Scientist: The target is a DUF6841 domain-containing protein from Curtobacterium. Its site spans several strands, nearby loops and part of a helix.

The target sequence is: MHDISHTTRPTAELTEWFFDDYLPAWTGAALRDDPAFIGAYWASPLWVGDDHGAATLMPDDNAVRQWAAGTFARLRDSGYARTEVLDRRVVAHTTNGGTVEVLWSRVRHDGTEIERLAVHFTVMRTQAGIRAVAIQALGTDASTL

The starting antibody Fv is: VH: QVQLQESGPGLVKPSETLSLTCTVSGFSHKFYFDHWVRQAPGKGLEWLGVIESLEITFYNTPFTSRLTISVDTSKNQFSLKLSSVTAADTAVYYCARNPGQGFDHWGQGTLVTVSS VL: EIVLTQSPDFQSVTPKEKVTITCRASQSVRKSLHWYQQKPDQSPKLLIKHASILLSGIPSRFSGSGSGTDFTLTINSLEAEDAATYYCQQSYESPQTFGQGTKLEIK

Co-folded model of the target and the binder:
Amino acid sequence: MHDISHTTRPTAELTEWFFDDYLPAWTGAALRDDPAFIGAYWASPLWVGDDHGAATLMPDDNAVRQWAAGTFARLRDSGYARTEVLDRRVVAHTTNGGTVEVLWSRVRHDGTEIERLAVHFTVMRTQAGIRAVAIQALGTDASTL
Amino acid sequence: QVQLQESGPGLVKPSETLSLTCTVSGFSHKFYFDHWVRQAPGKGLEWLGVIESLEITFYNTPFTSRLTISVDTSKNQFSLKLSSVTAADTAVYYCARNPGQGFDHWGQGTLVTVSS
Amino acid sequence: EIVLTQSPDFQSVTPKEKVTITCRASQSVRKSLHWYQQKPDQSPKLLIKHASILLSGIPSRFSGSGSGTDFTLTINSLEAEDAATYYCQQSYESPQTFGQGTKLEIK
């Protein structure tokens, strides 16, 4: 990673995938209650972690869909309308993957905040395309990463 | 480059309906919130309500029976109607649009006077 | 509804001074609190969102802090153009509400 042009191009690709493709698609899927759509963006197996116990492995597509469905149901019950990105850091580690760190606020239809999360995504180019392969989330009151 | 412009009559008679339109340009987010805020002369800011890009509305409690906020997404416009106005409704009316929280884009405001 | 109470209502200040304005919420709004500056005959201008995020183009002498119920806007070396009314605003729950405002004047 010594040539800035090499580092910049893979980072730009990962940034565009996450913020211009994945995040709008996730929001659309959540609003439609369509957790099967997320399989185009989340791999199986998928590691998921937070501060509430040991990390959970989602071993197959059905487990990933069930995790997404649970998240969508909780957010729908809270009035979810969209995600506001407050801060972000993207690092391409290879031409085929990297990390996306985001700090975001989930916002209700009335423009008020549901929750704020610091989220770390490990992202890889698989045979099926670019996918998140591990996701860690932390509830936070932070305003920057 | 984001611009909001309020338009509508500056004078409204008591008991009639106040009607304003906000025209938005230069805003590129798919999901957004459209707000109306007012400020009586010499007073503070009062949030009136919001309509979001799927046309779901929320109104401040005192206005639920009198206020209608609507949107025309094809024209990038949103509107306010406030019925049965009194002198207490005299204020500068602002429109605002944001993609999340905090009102980062405001119109210049338009004074509406309620008087006979 | 959440009431936001600002202090002071009014302050006469000297250029170069450090100025602190407070906003107290009647219940926790976590970090969903925002600060605005309004000069006479102008629209409000967003300075700080989410308690501490300084908007692009806002001078670095402005800063915000706090969480929950107690919030502070600081102007770390007042300039003459900072004479204005300052409002806090919460977006934690509907209806969204503003503080009553703090007017700063230059001595």
């Amino acid at each position: 990673m010594h040539d800035i042009s090499h580092t910049t191009r893979p980072t730009a690709e990962l940034t565009e995938w996450f913020f211009d493709d994945y995040l709008p698609a996730w929001t659309g899927a959540a609003l439609r209650d369509d957790p099967a759509f997320i399989g185009a963006y989340w791999a199986s197996p998928l590691w998921v972690g937070d501060d509430h116990g040991a990390a959970t492995l989602m071993p197959d597509d059905n487990a990933v869909r069930q995790w997404a469905a649970g998240t969508f149901a909780r957010l729908r019950d809270s009035g979810y309308a969209r995600t506001e990105v407050l801060d972000r850091r993207v690092v391409a580690h290879t031409t085929n993957g990297g990390t996306v760190e985001v700090l975001w606020s989930r916002v209700r239809h009335d423009g008020t905040e549901i929750e704020r999360l610091a989220v770390h995504f490990t992202v890889m180019r698989t045979q099926a395309g670019i996918r998140a392969v591990a996701i860690q989330a932390l509830g936070t009151d932070a305003s920057t990463l | 480059q984001v611009q909001l412009q309020e338009s509508g009559p500056g004078l409204v008679k008591p008991s009639e309906t106040l009607s304003l339109t906000c025209t938005v340009s230069g805003f590129s987010h798919k999901f957004y919130f459209d707000h109306w805020v007012r400020q009586a002369p010499g007073k503070g800011l009062e949030w009136l309500g919001v309509i979001e890009s799927l046309e779901i509305t929320f109104y401040n409690t005192p206005f639920t029976s009198r206020l209608t906020i609507s949107v025309d997404t094809s024209k990038n416009q949103f509107s306010l109607k406030l019925s049965s106005v009194t002198a207490a409704d005299t204020a500068v009316y602002y429109c605002a649009r944001n993609p999340g929280q905090g009102f980062d884009h405001w119109g210049q405001g338009t004074l509406v006077t309620v008087s006979s | 509804e959440i009431v936001l109470t600002q202090s002071p209502d009014f302050q006469s200040v000297t250029p170069k001074e450090k100025v602190t304005i407070t906003c107290r919420a009647s219940q926790s709004v976590r970090k969903s609190l925002h600060w605005y500056q309004q000069k006479p005959d102008q629209s409000p201008k967003l300075l700080i969102k989410h308690a501490s995020i300084l908007l692009s183009g806002i001078p670095s002498r402005f800063s915000g802090s706090g969480s929950g119920t107690d919030f502070t806007l600081t102007i770390n070396s007042l300039e003459a153009e900072d004479a204005a009314t300052y409002y806090c605003q919460q977006s934690y729950e509907s209806p969204q509400t503003f503080g009553q405002g703090t007017k700063l004047e230059i001595k």

How should I read the comparisons?

Colleague: Every structure and every verdict on binding here is computed, not measured. Numbering is sequential along each chain, with no antibody scheme. Antibody residues are marked heavy or light, and each mutant is compared with the current lead, initially the starting design.

Scientist: What does heavy F58R do in CDR-H2?

Colleague: Predicted affinity falls sharply. The phenylalanine rests against target H109 and D110, whereas the mutant cannot be placed reliably. A flat ring may suit this loop better than a flexible, charged side chain.

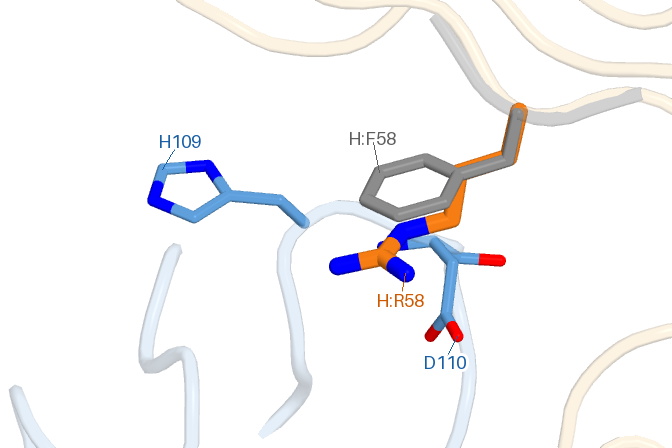
Heavy F58R is overlaid on the earlier pose near target H109 and D110, with the old side chain gray, the new one orange and target residues blue. Only one of the repeated predictions is pictured each time, with dashes for its possible hydrogen bonds; some don't hold up in repeat predictions, and the text doesn't count them.

Scientist: And light K31G, in CDR-L1?

Colleague: Predicted affinity rises greatly, making this the current lead. The lysine lies against target R116 and D141, while glycine hydrogen-bonds to R116 through the backbone. Removing a positive charge beside an arginine plausibly outweighs some packing lost elsewhere.

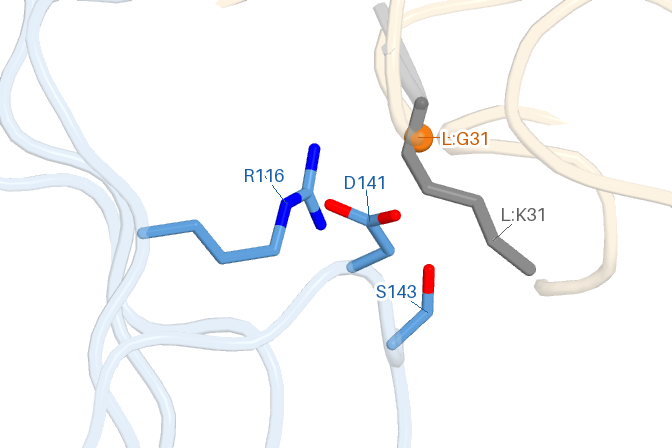
Light K31G is shown with target R116, D141 and S143.

Scientist: What about light S32K, next door?

Colleague: It is predicted to be very damaging. In the current lead, the serine hydrogen-bonds to target E113 and R116. The mutant has no trustworthy placement, so I can only infer that lysine is too long or repels the arginine.

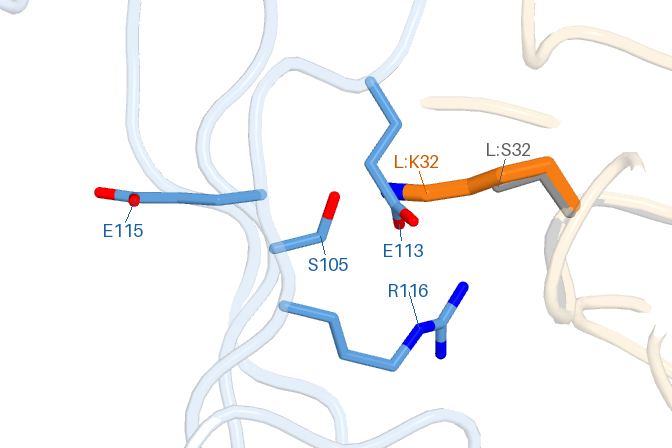
Light S32K is overlaid on the earlier pose beside target S105, E113, E115 and R116.

Scientist: And the opposite charge, light S32D?

Colleague: That is also expected to hurt badly. Aspartate forms a salt bridge with target R116, but replaces serine's hydrogen bond to target E113 with a close approach of like charges. A small, neutral hydroxyl seems suited to sitting between opposite charges.

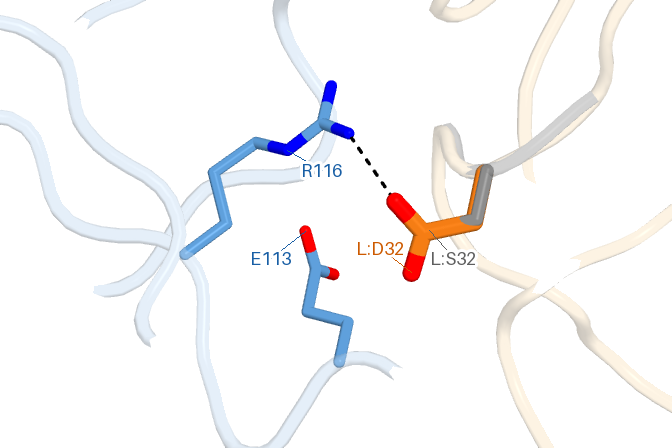
Light S32D is shown with target E113 and R116.

Scientist: How does heavy E52R fare in CDR-H2?

Colleague: It is predicted to impair binding severely. Glutamate sits against target H109, and the arginine mutant yields no dependable arrangement. Either the added length or the reversed charge could be responsible.

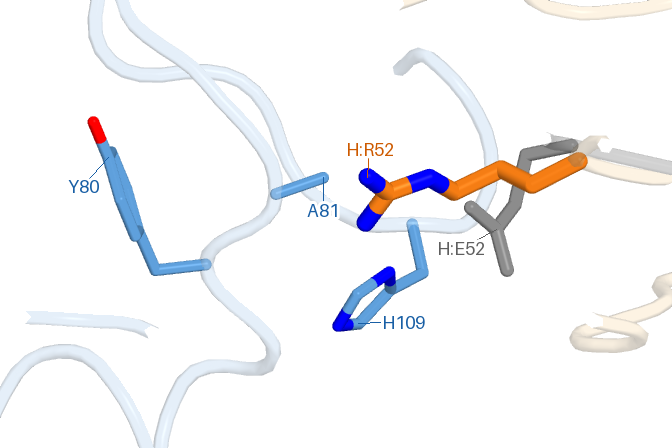
Heavy E52R is overlaid on the earlier pose near target Y80, A81 and H109.

Scientist: What happens with light S52F, in CDR-L2?

Colleague: Predicted affinity falls. Serine only grazes target S143, while phenylalanine makes fuller contact with it. The contacts do not explain the decline.

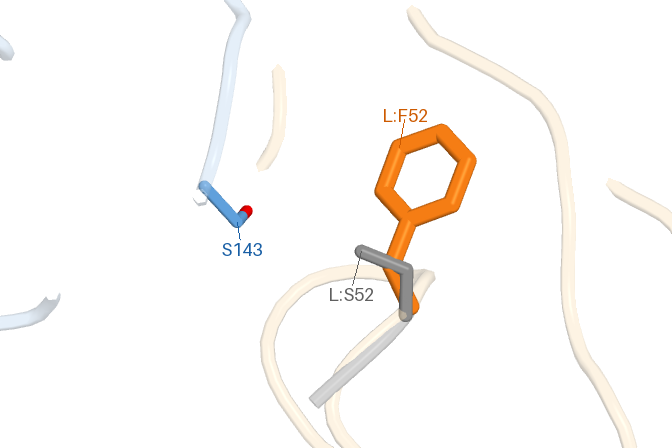
Light S52F is shown beside target S143.

Scientist: And heavy F33N, in CDR-H1?

Colleague: Predicted affinity drops steeply. The ring spreads across target R82, V107, H109 and G111, whereas asparagine offers just a hydrogen bond to R82. That arginine gains a salt bridge with heavy E52 and contact with heavy F31, but loses its bond to the heavy P99 backbone. The new contacts apparently cannot replace broad aromatic packing.

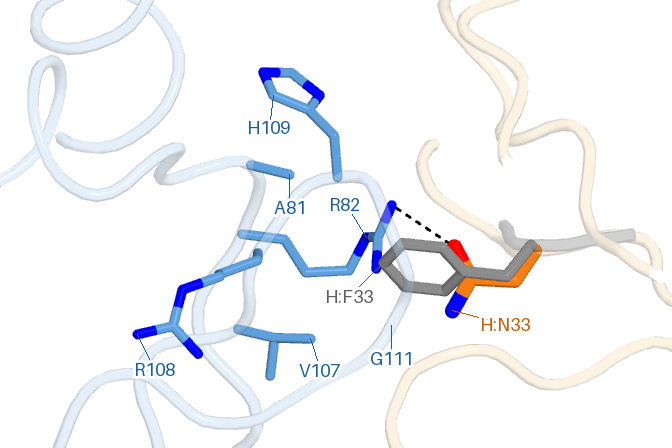
Heavy F33N is shown among target A81, R82, V107, R108, H109 and G111.

Scientist: What does light Y92K do in CDR-L3?

Colleague: It is predicted to improve binding, and joins light K31G in the current lead. Both side chains merely brush target R108, T112 and E113. Elsewhere, light R30 gains a salt bridge with target E113 and a hydrogen bond to the target I114 backbone, while light H50 loses packing against target R116. The benefit may therefore be indirect.

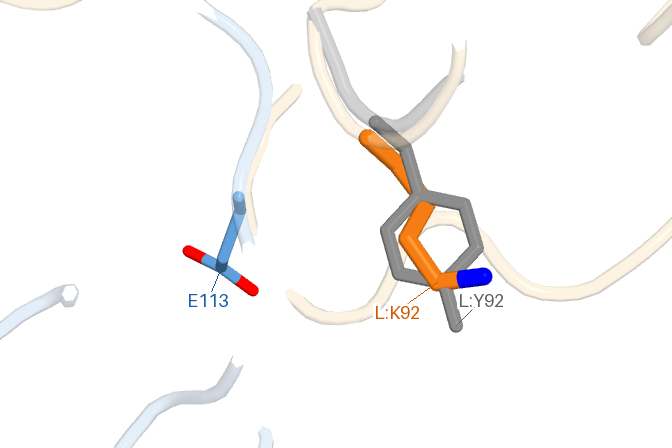
Light Y92K is shown beside target E113.

Scientist: And light K92G, at the same position?

Colleague: It is predicted to be tolerated, with essentially no change, so the current lead keeps lysine. Glycine skims the same target residues, and light R30 loses its bond to target I114. This suggests the earlier gain owes more to removing tyrosine than to adding a charge.

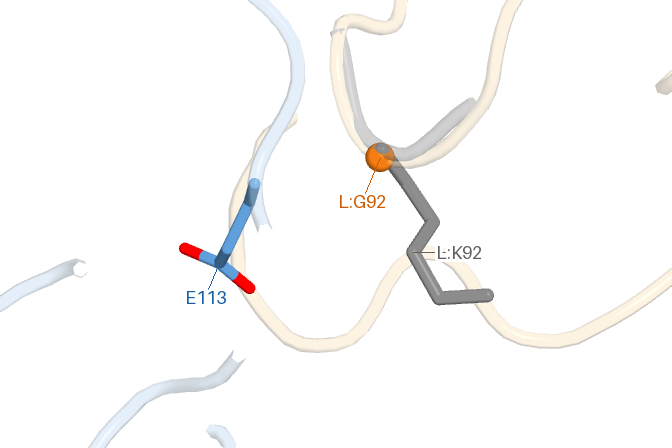
Light K92G is shown beside target E113.

Scientist: What about light R30N, in CDR-L1?

Colleague: It is expected to hurt. Asparagine still touches target D141, but gives up arginine's links to target E113 and I114, although light H50 regains packing against target R116. Since the I114 bond appears dispensable, the salt bridge is the likelier loss to matter.

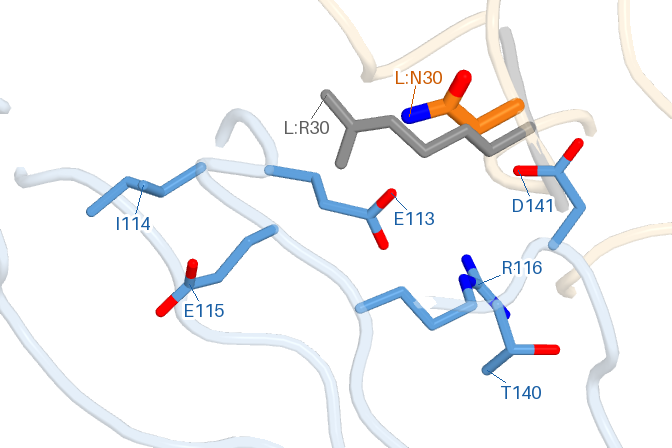
Light R30N is shown with target E113, I114, E115, R116, T140 and D141.

Scientist: How do heavy F33I and light H50I fare together, in CDR-H1 and CDR-L2?

Colleague: The pair is predicted to be highly damaging. It removes the broadly packed heavy-chain ring and a light-chain histidine that hydrogen-bonds to target E84 and R116 while touching L86. The mutant's placement is uncertain, and neither mutation can be blamed individually.

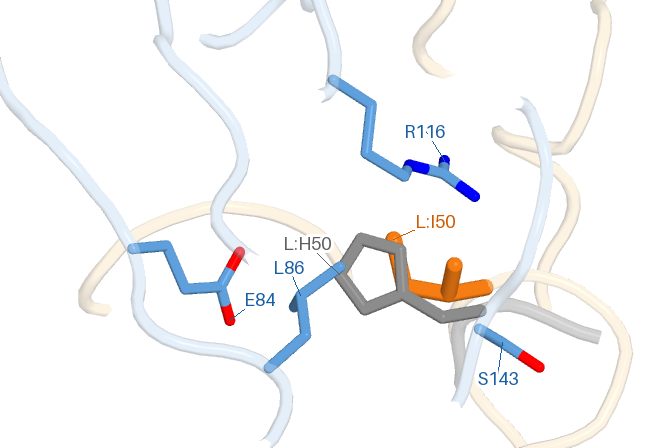
Light H50I is shown with target E84, L86, R116 and S143.

Scientist: And heavy F31Y with heavy E52D, in CDR-H1 and CDR-H2?

Colleague: Together they are predicted to be advantageous, and both enter the current lead. Where phenylalanine hardly reaches target L31 and R82, tyrosine settles against them and T27. The shorter aspartate keeps glutamate's contact with target H109 and adds a hydrogen bond to it. Heavy F33 also meets target A81, and heavy L54 meets target L31. The fit seems closer, but the mutations' contributions cannot be separated.

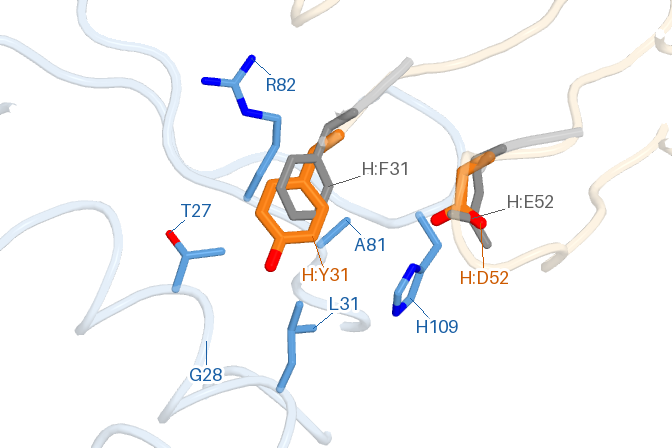
Heavy F31Y and heavy E52D are shown with target T27, G28, L31, A81, R82 and H109.

Scientist: What does light S91R do in CDR-L3?

Colleague: Predicted affinity falls a long way. Arginine keeps serine's backbone bond with target E113 and adds a hydrogen bond to the target G111 backbone. Other light-chain bonds appear too, but heavy Q101 loses its side-chain bonds to target E84 and S105 and its contact with V107. The extra bulk may unsettle CDR-H3.

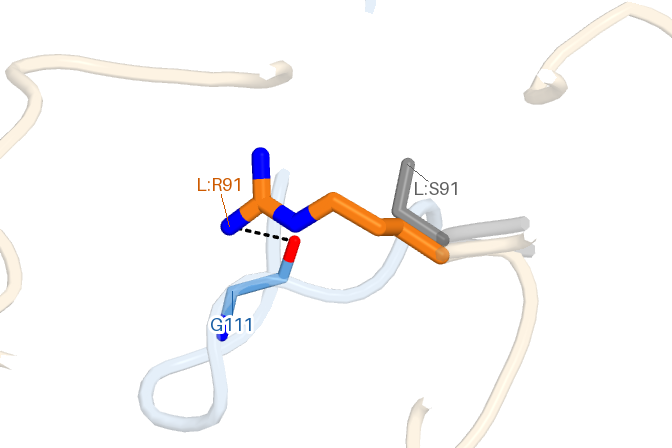
Light S91R is shown beside target G111.

Scientist: And light H50Y, in CDR-L2?

Colleague: It is predicted to impair binding greatly. Tyrosine keeps a hydrogen bond to target E84 and packs more widely, but lacks histidine's bonds to target R116 and S143. Despite some new contacts elsewhere, heavy Q101 loses a bond to target E84 and contact with V107, and light R30 switches its salt bridge from target E113 to D141. The larger ring probably disturbs this polar network.

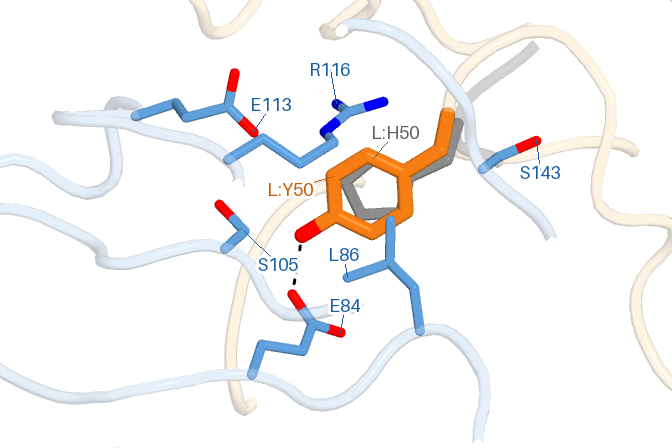
Light H50Y is shown among target E84, L86, S105, E113, R116 and S143.

Scientist: Which design comes out best overall?

Colleague: The one carrying heavy F31Y and E52D with light K31G and Y92K. Its predicted affinity is far above the start's, and its interface is modelled with confidence.

Its sequence is: VH: QVQLQESGPGLVKPSETLSLTCTVSGFSHKYYFDHWVRQAPGKGLEWLGVIDSLEITFYNTPFTSRLTISVDTSKNQFSLKLSSVTAADTAVYYCARNPGQGFDHWGQGTLVTVSS VL: EIVLTQSPDFQSVTPKEKVTITCRASQSVRGSLHWYQQKPDQSPKLLIKHASILLSGIPSRFSGSGSGTDFTLTINSLEAEDAATYYCQQSKESPQTFGQGTKLEIK

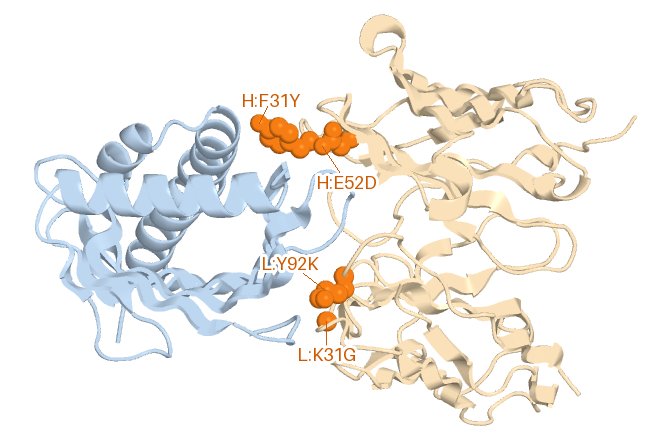
The whole final complex shows the target in pale blue and the antibody in pale orange, with side chains that differ from the start as orange spheres.

Scientist: So what does this target want from a binder?

Colleague: On the heavy chain, the predictions favor aromatic rings at 33 and 58, around target H109. As a pair, they favor tyrosine at heavy 31 against the target helix and aspartate at heavy 52 bonding to that histidine. Heavy Q101 appears best left bonded to target E84 and S105.

On the light chain, they favor a precise polar fit around target E84, E113 and R116: arginine at 30, glycine at 31, serine at 32 and histidine at 50. At light 92, either lysine or glycine serves.

They disfavor a charge at light 32, arginine at heavy 52 or 58, and bulkier replacements at light 50, 52 or 91. Added contacts are not expected to help when they come at the cost of the aromatic packing or the existing polar network.